Client: What surface of the target does the binder cover?

Consultant: A helical, largely acidic patch on YtxJ, a bacillithiol system redox-active protein from Bacteroidota. Every structure and change in binding here is predicted, not measured.

Client: The target sequence is: MLHTEQPTSLNWHDLVSLDQLDELVARSHTRPVAIFKHSTRCGISAMAKFQLEHHWDLHPEEVDMYYLDLLTYRPVSNEIAERFGVWHQSPQLIVLRQGEVAYHTSHSAISVRNLRKALAA

The starting nanobody, numbered sequentially along its chain, is: QVQLVESGGGLVQAGGSLRLSCAASGFTVSSGLMHWYRQAPGKEREWVAAITRYVGKTHYADSVKGRFTISRDNAKNTVYLQMNSLKPEDTAVYYCNVFLTGSKRPAQTYWGQGTQVTVSA

The predicted pose of the binder on its target:
């Protein structure tokens, strides 16, 4: 593979409905999917989002990134916690493969470096 | 009480078609992410297809894309798997499943008993 192109910016898929949650779970059977739970009223969430976006260097085919405004879409946030058995955190990054949690982390541990390491595992 | 019952399996020649049914009771099929899986003798269970709740978007494993179609009939509370251009490697027991949650029941995955599909050369 010869890549002479610049790294692309992070493209967020919105996660605003239970139907979209179903869709990302189904897609996780063909490629990794990540859910980023973010609070618009939380400085730690703002910093985590900035760190992901500013240091982003992954190719689009490595992971599909979903953004969840957890304050606005509480039913979606609640079902994620129930379905995957992961205690809710703000902010939180959850990676799915084959419909199951492959990796999750929160707060200051959310980084492109840690995500890349989890995707390589 | 949640129950899923698969039917429609059988013996078919390569190139033939079958339609599997997954009849649901105890919940509405449009309210959960419905999957088909299959398991061949001596192999691990393999994801085949999914249909999302409400909108009903469909997703397929690469090995069946273009040959299989998942669909839903809400009036009959049934999910179908139309299998065309069948190959001997499609031979397996086919299962449907759903993950359900809500205030009325524990969050969990429910499986049907399976229906055998055998594709002869």
């Amino acid at each position: 593979m010869l890549h002479t192109e610049q790294p692309t910016s992070l493209n967020w898929h919105d996660l605003v409905s239970l139907d979209q949650l179903d869709e990302l779970v189904a897609r996780s059977h063909t490629r990794p999917v990540a859910i980023f739970k973010h609070s618009t009223r939380c400085g730690i969430s703002a910093m985590a989002k900035f760190q992901l976006e500013h240091h982003w260097d992954l190719h689009p085919e490595e992971v599909d990134m979903y953004y969840l405004d957890l304050l606005t879409y509480r039913p979606v946030s609640n079902e994620i916690a129930e379905r995957f058995g992961v205690w809710h955190q703000s902010p939180q990054l959850i990676v799915l493969r084959q419909g199951e949690v492959a990796y999750h982390t929160s707060h200051s541990a959310i980084s492109v470096r840690n995500l890349r390491k989890a995707l390589a595992a | 009480q949640v129950q899923l019952v698969e039917s429609g399996g059988g013996l078919v020649q390569a190139g033939g078609s079958l339609r599997l049914s997954c009849a649901a009771s105890g919940f509405t099929v449009s309210s959960g992410l419905m999957h088909w899986y299959r398991q061949a003798p001596g192999k691990e269970r393999e994801w085949v297809a999914a249909i999302t709740r409400y909108v009903g978007k469909t997703h397929y494993a690469d090995s069946v894309k273009g040959r299989f179609t998942i669909s839903r009939d809400n009036a009959k509370n049934t999910v179908y798997l139309q299998m065309n251009s069948l190959k001997p490697e499609d031979t397996a027991v086919y299962y449907c499943n759903v993950f359900l949650t809500g205030s009325k029941r524990p969050a969990q995955t429910y499986w049907g008993q399976g229906t055998q599909v055998t594709v002869s050369a």

Tell me plainly whether G102S, in CDR3, helps or harms predicted binding.

Consultant: It harms it greatly. The binder's Gly102 has no stable contact, yet serine leaves no credible pose. Contacts don't explain this; perhaps the loop needs glycine's flexibility.

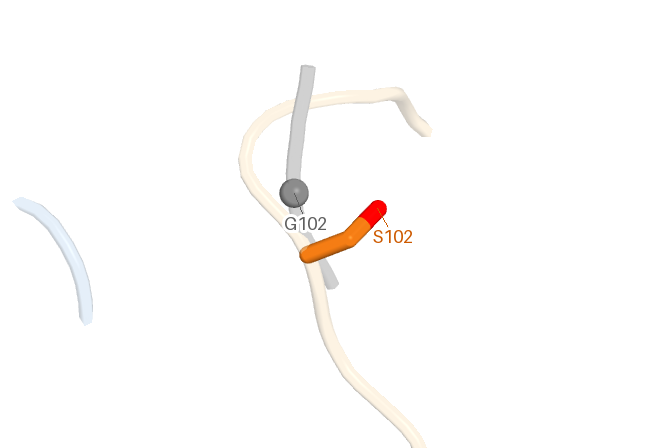
G102S, with old side chains gray, new ones orange and target residues blue, though none is near enough to draw here. These views use one predicted model apiece and draw its polar contacts as dashes; only those that persist from model to model count as bonds in the text.

Client: Does T52Y, in CDR2, reduce predicted affinity?

Consultant: Yes, sharply. The binder's Thr52 hydrogen-bonds to the target's Asp19 and rests against Asp22 and Glu23. Tyrosine yields no reliable pose, suggesting a closely fitted site.

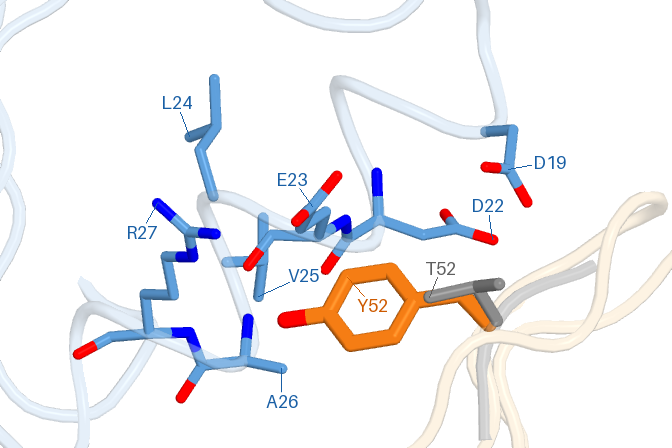
T52Y overlaid on the earlier pose, near target Asp19, Asp22 and Glu23.

Client: Does binding survive F99L, in CDR3, intact?

Consultant: No, it is predicted to weaken greatly. The binder's Phe99 lies against the target's Arg83, while leucine leaves the placement uncertain. A flat aromatic ring may suit arginine better.

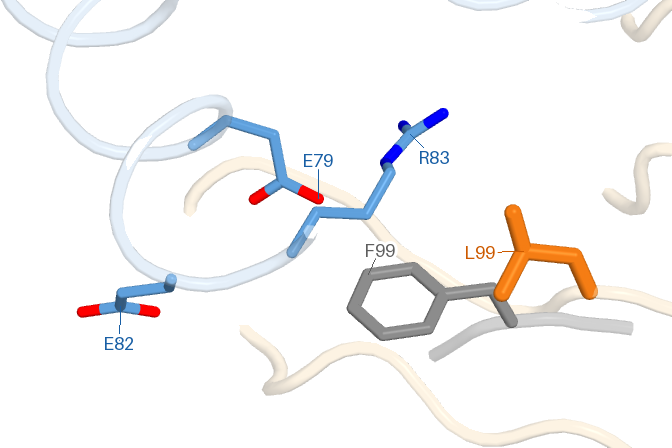
F99L beside target Glu79, Glu82 and Arg83.

Client: After F99D, does the binder hold on more or less avidly?

Consultant: Far less avidly, the model suggests. Aspartate could pair with the target's Arg83, but makes no lasting contact, again pointing to the ring. The binder shifts: its Thr52 loses the hydrogen bond to Asp19, and its Arg53 loses Leu18 and a salt bridge to Glu79.

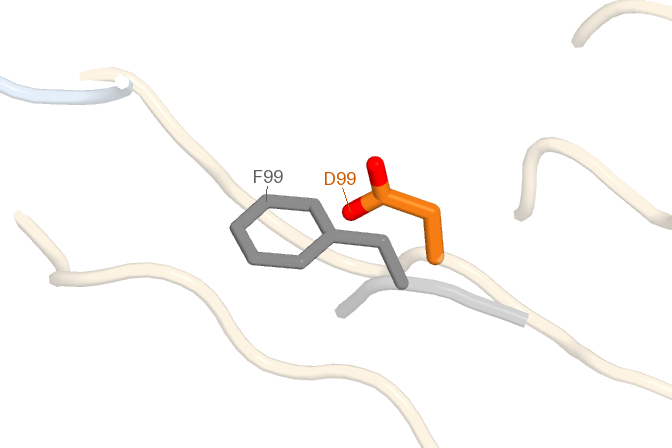
F99D, with the old binder overlaid on the new pose and no target residue near enough to draw.

Client: Would the binder do better or worse after L33W, in CDR1?

Consultant: Much worse, by prediction. Its Leu33 sits against the target's Asp22 and Val25. Tryptophan gives no dependable pose, probably because it is too bulky.

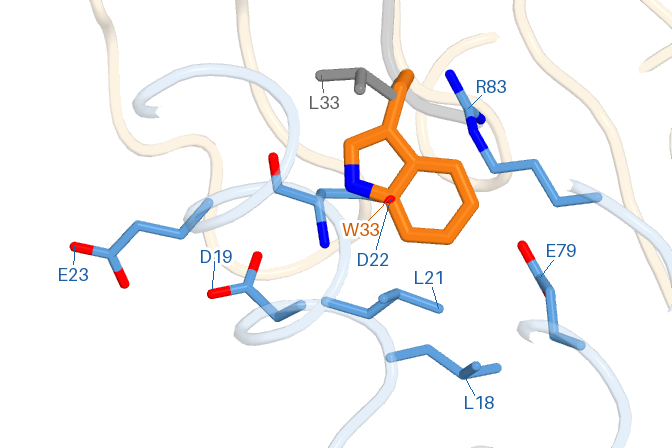
L33W overlaid on the earlier pose, near target Leu18, Leu21 and Asp22.

Client: Do A50D, in CDR2, and F99Y together help or harm?

Consultant: They harm predicted binding severely, leaving no convincing pose. The binder's Ala50 only grazes the target's Ala26, so aspartate may crowd charge against an acidic surface. Tyrosine adds a hydroxyl to the ring that meets Arg83. This trial cannot separate their effects.

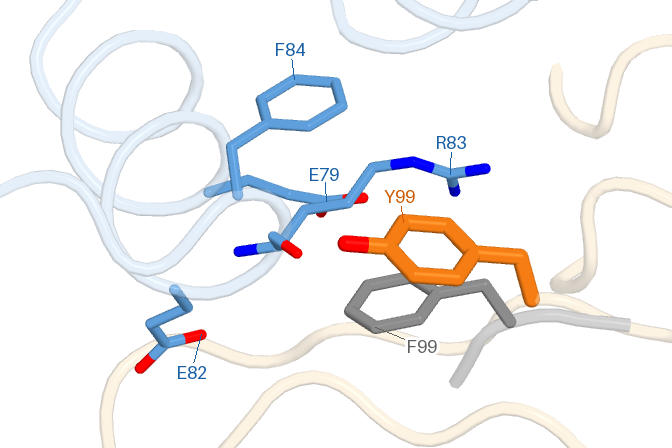
F99Y overlaid on the earlier pose, near target Glu79, Glu82, Arg83 and Phe84.

Client: Does T52N reduce affinity?

Consultant: Yes, computed affinity falls steeply, and the pose is uncertain. Asparagine can also donate hydrogen bonds, so the target's Asp19 and Asp22 may require threonine's compact shape as well as its polarity.

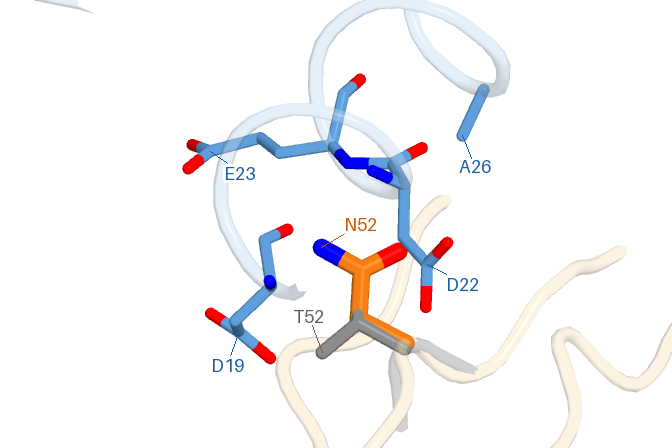
T52N overlaid on the earlier pose, near target Asp19, Asp22, Glu23 and Ala26.

Client: Does binding survive G32L with L33A, both in CDR1?

Consultant: Yes, and it is predicted to improve, so this becomes the working design. Leu32 only brushes the target's Asp22, as glycine does. Ala33 keeps Asp22 but gives up Val25. The binder's framework Trp47 gains contact with Ala26, while its Thr101 loses Glu79 and a hydrogen bond to Glu82. The binder may seat more comfortably, but neither substitution can take sole credit.

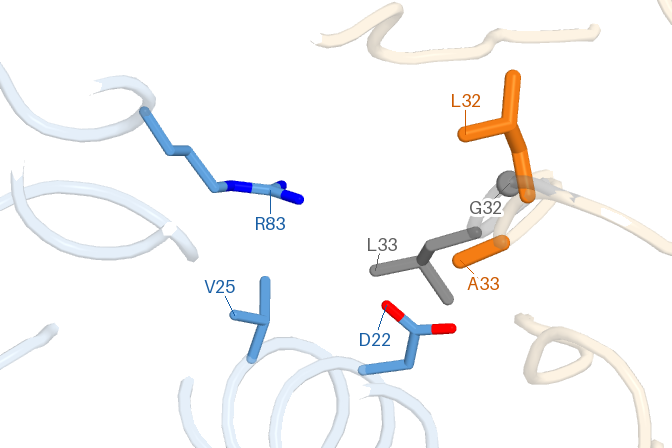
G32L and L33A beside target Asp22, Val25 and Arg83.

Client: On this working design, does T52Y make binding more or less avid?

Consultant: Far less avid, in the prediction. Thr52 still hydrogen-bonds to the target's Asp19, and tyrosine again gives no trustworthy pose. The altered CDR1 apparently makes it no more acceptable.

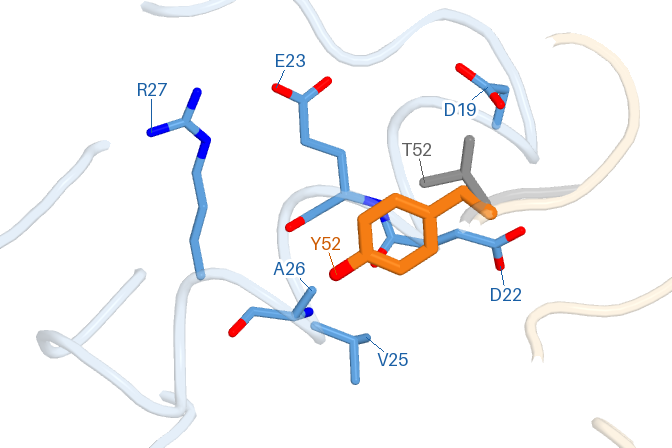
T52Y overlaid on the working design's pose, near target Asp19, Asp22 and Glu23.

Client: Would binding be better or worse after T52R?

Consultant: Far worse is the expectation, with no settled pose. Positive charge might suit the target's Asp19, Asp22 and Glu23, but threonine's fit seems to matter more.

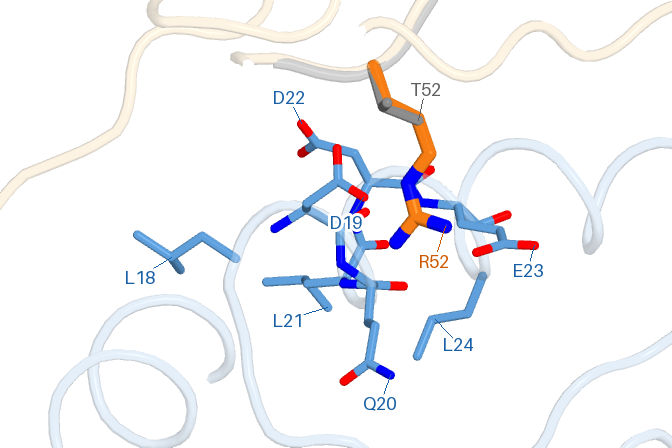
T52R overlaid on the earlier pose, near target Asp19, Asp22 and Glu23.

Client: Plainly, does G56V, in CDR2, help or harm?

Consultant: It harms modelled binding badly. The binder's Gly56 just skims the target's Asp19, and valine leaves the pose in doubt. So faint a contact explains little; the loop may need a backbone shape that glycine allows.

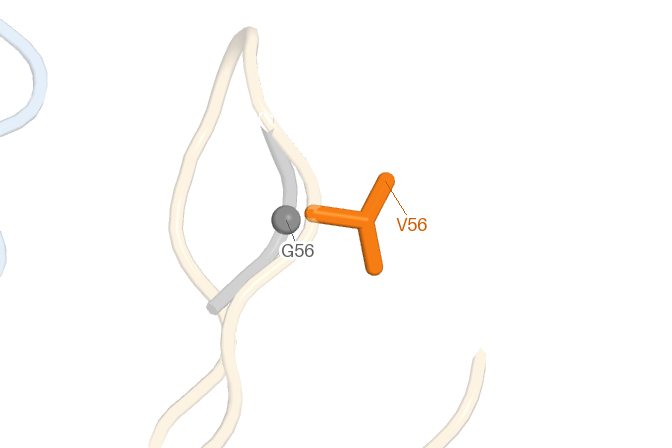
G56V, with no target residue near enough to draw.

Client: Does G56I reduce affinity?

Consultant: Yes, predicted affinity drops heavily, again without a reliable pose. Isoleucine, like valine, branches next to the backbone and could strain the same turn.

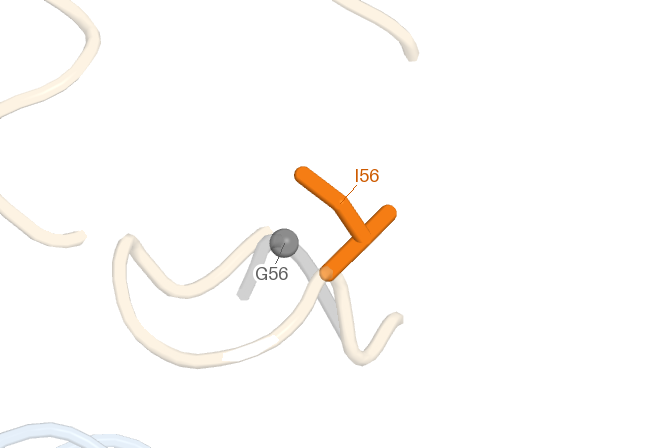
G56I overlaid on the earlier pose, with no target residue near enough to draw.

Client: Does binding survive V55E, also in CDR2?

Consultant: Yes, it improves in the model, and the substitution joins the working design. Val55 rests on the target's Asp19; Glu55 keeps that contact and adds a backbone hydrogen bond. The binder's Tyr54 also gains contact with Leu18 and a backbone hydrogen bond to Asp19. A better-seated loop seems to outweigh placing two negative charges close together.

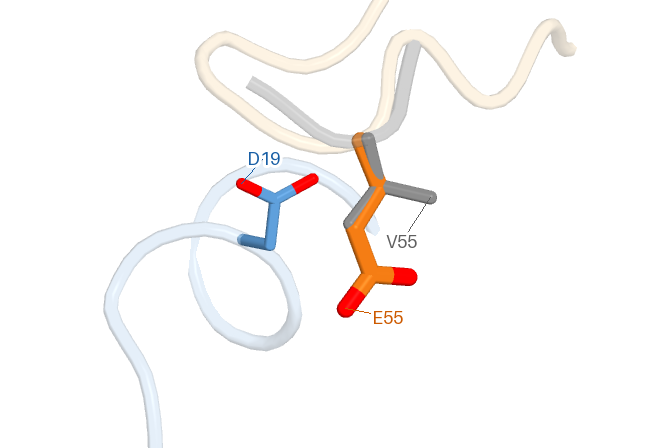
V55E beside target Asp19.

Client: After H59Y, in CDR2, is binding more or less avid?

Consultant: More avid, by prediction, so it is carried forward. Histidine and tyrosine both lie against the target's Glu23 and Ala26, and the binder's Thr101 regains contact with Glu79. The larger ring may cover that patch better, though its unchanged partners leave the reason open.

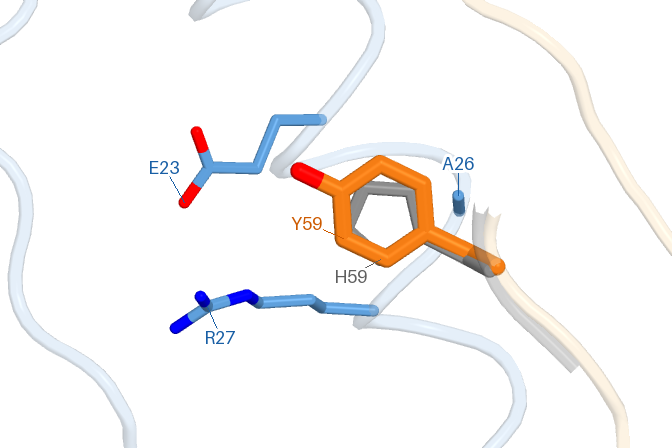
H59Y beside target Glu23, Ala26 and Arg27.

Client: Would binding be better or worse after R53M, in CDR2?

Consultant: Much worse, as computed. The binder's Arg53 forms salt bridges with the target's Asp22 and Glu79, lies against Leu18 and hydrogen-bonds to Asp22 through the backbone. Methionine is long but uncharged and gives no credible pose, so the salt bridges probably anchor the loop.

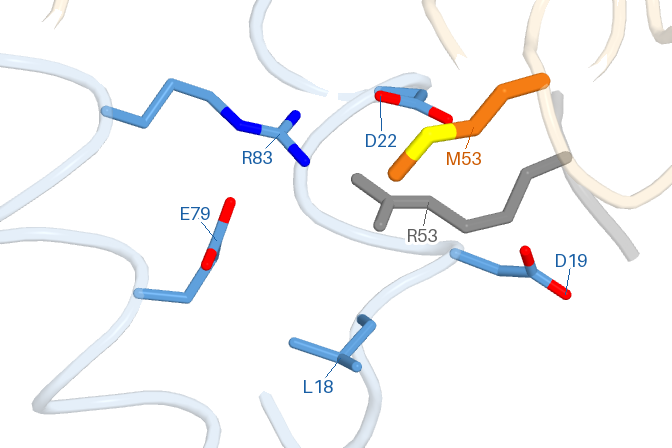
R53M beside target Leu18, Asp22 and Glu79.

Client: Does Y54G, next door, help or harm?

Consultant: It harms predicted binding greatly. The binder's Tyr54 covers the target's Leu18 and Asp19, with a backbone hydrogen bond to Asp19. Glycine holds no stable contact, and the binder's Glu55 loses its hold on Asp19 too. The ring likely steadies this stretch.

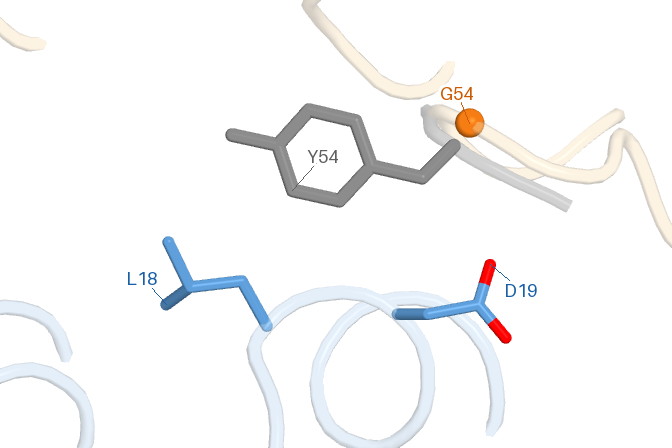
Y54G beside target Leu18 and Asp19.

Client: Which design comes out best overall?

Consultant: The one carrying G32L, L33A, V55E and H59Y, predicted to bind far better than the start, with a confidently modelled interface. Its sequence is: QVQLVESGGGLVQAGGSLRLSCAASGFTVSSLAMHWYRQAPGKEREWVAAITRYEGKTYYADSVKGRFTISRDNAKNTVYLQMNSLKPEDTAVYYCNVFLTGSKRPAQTYWGQGTQVTVSA

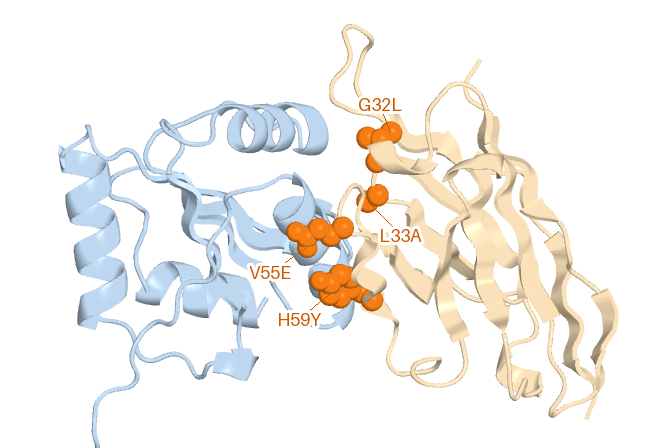
The final complex, target pale blue and binder pale orange, with side chains that differ from the start as orange spheres.

Client: What does this target want from a binder?

Consultant: The predictions favor a closely fitted CDR2: compact, polar Thr52 at the target's Asp19, positive Arg53 bridging Asp22 and Glu79, and aromatic Tyr54 over Leu18. The binder's Glu55 adds a backbone hydrogen bond to Asp19, and its Tyr59 covers Glu23 and Ala26. In CDR1, they favor small Ala33 paired with Leu32. In CDR3, they favor Phe99's ring against the target's Arg83, with Thr101 and the Gly102 backbone hydrogen-bonding to Glu79 and Glu82 respectively.

They disfavor enlarging the binder's Thr52, putting tryptophan at 33, removing the charge at 53 or the rings at 54 and 99, and adding side chains at Gly56 or Gly102. Opposite charge alone is a poor guide here; fit appears to come first.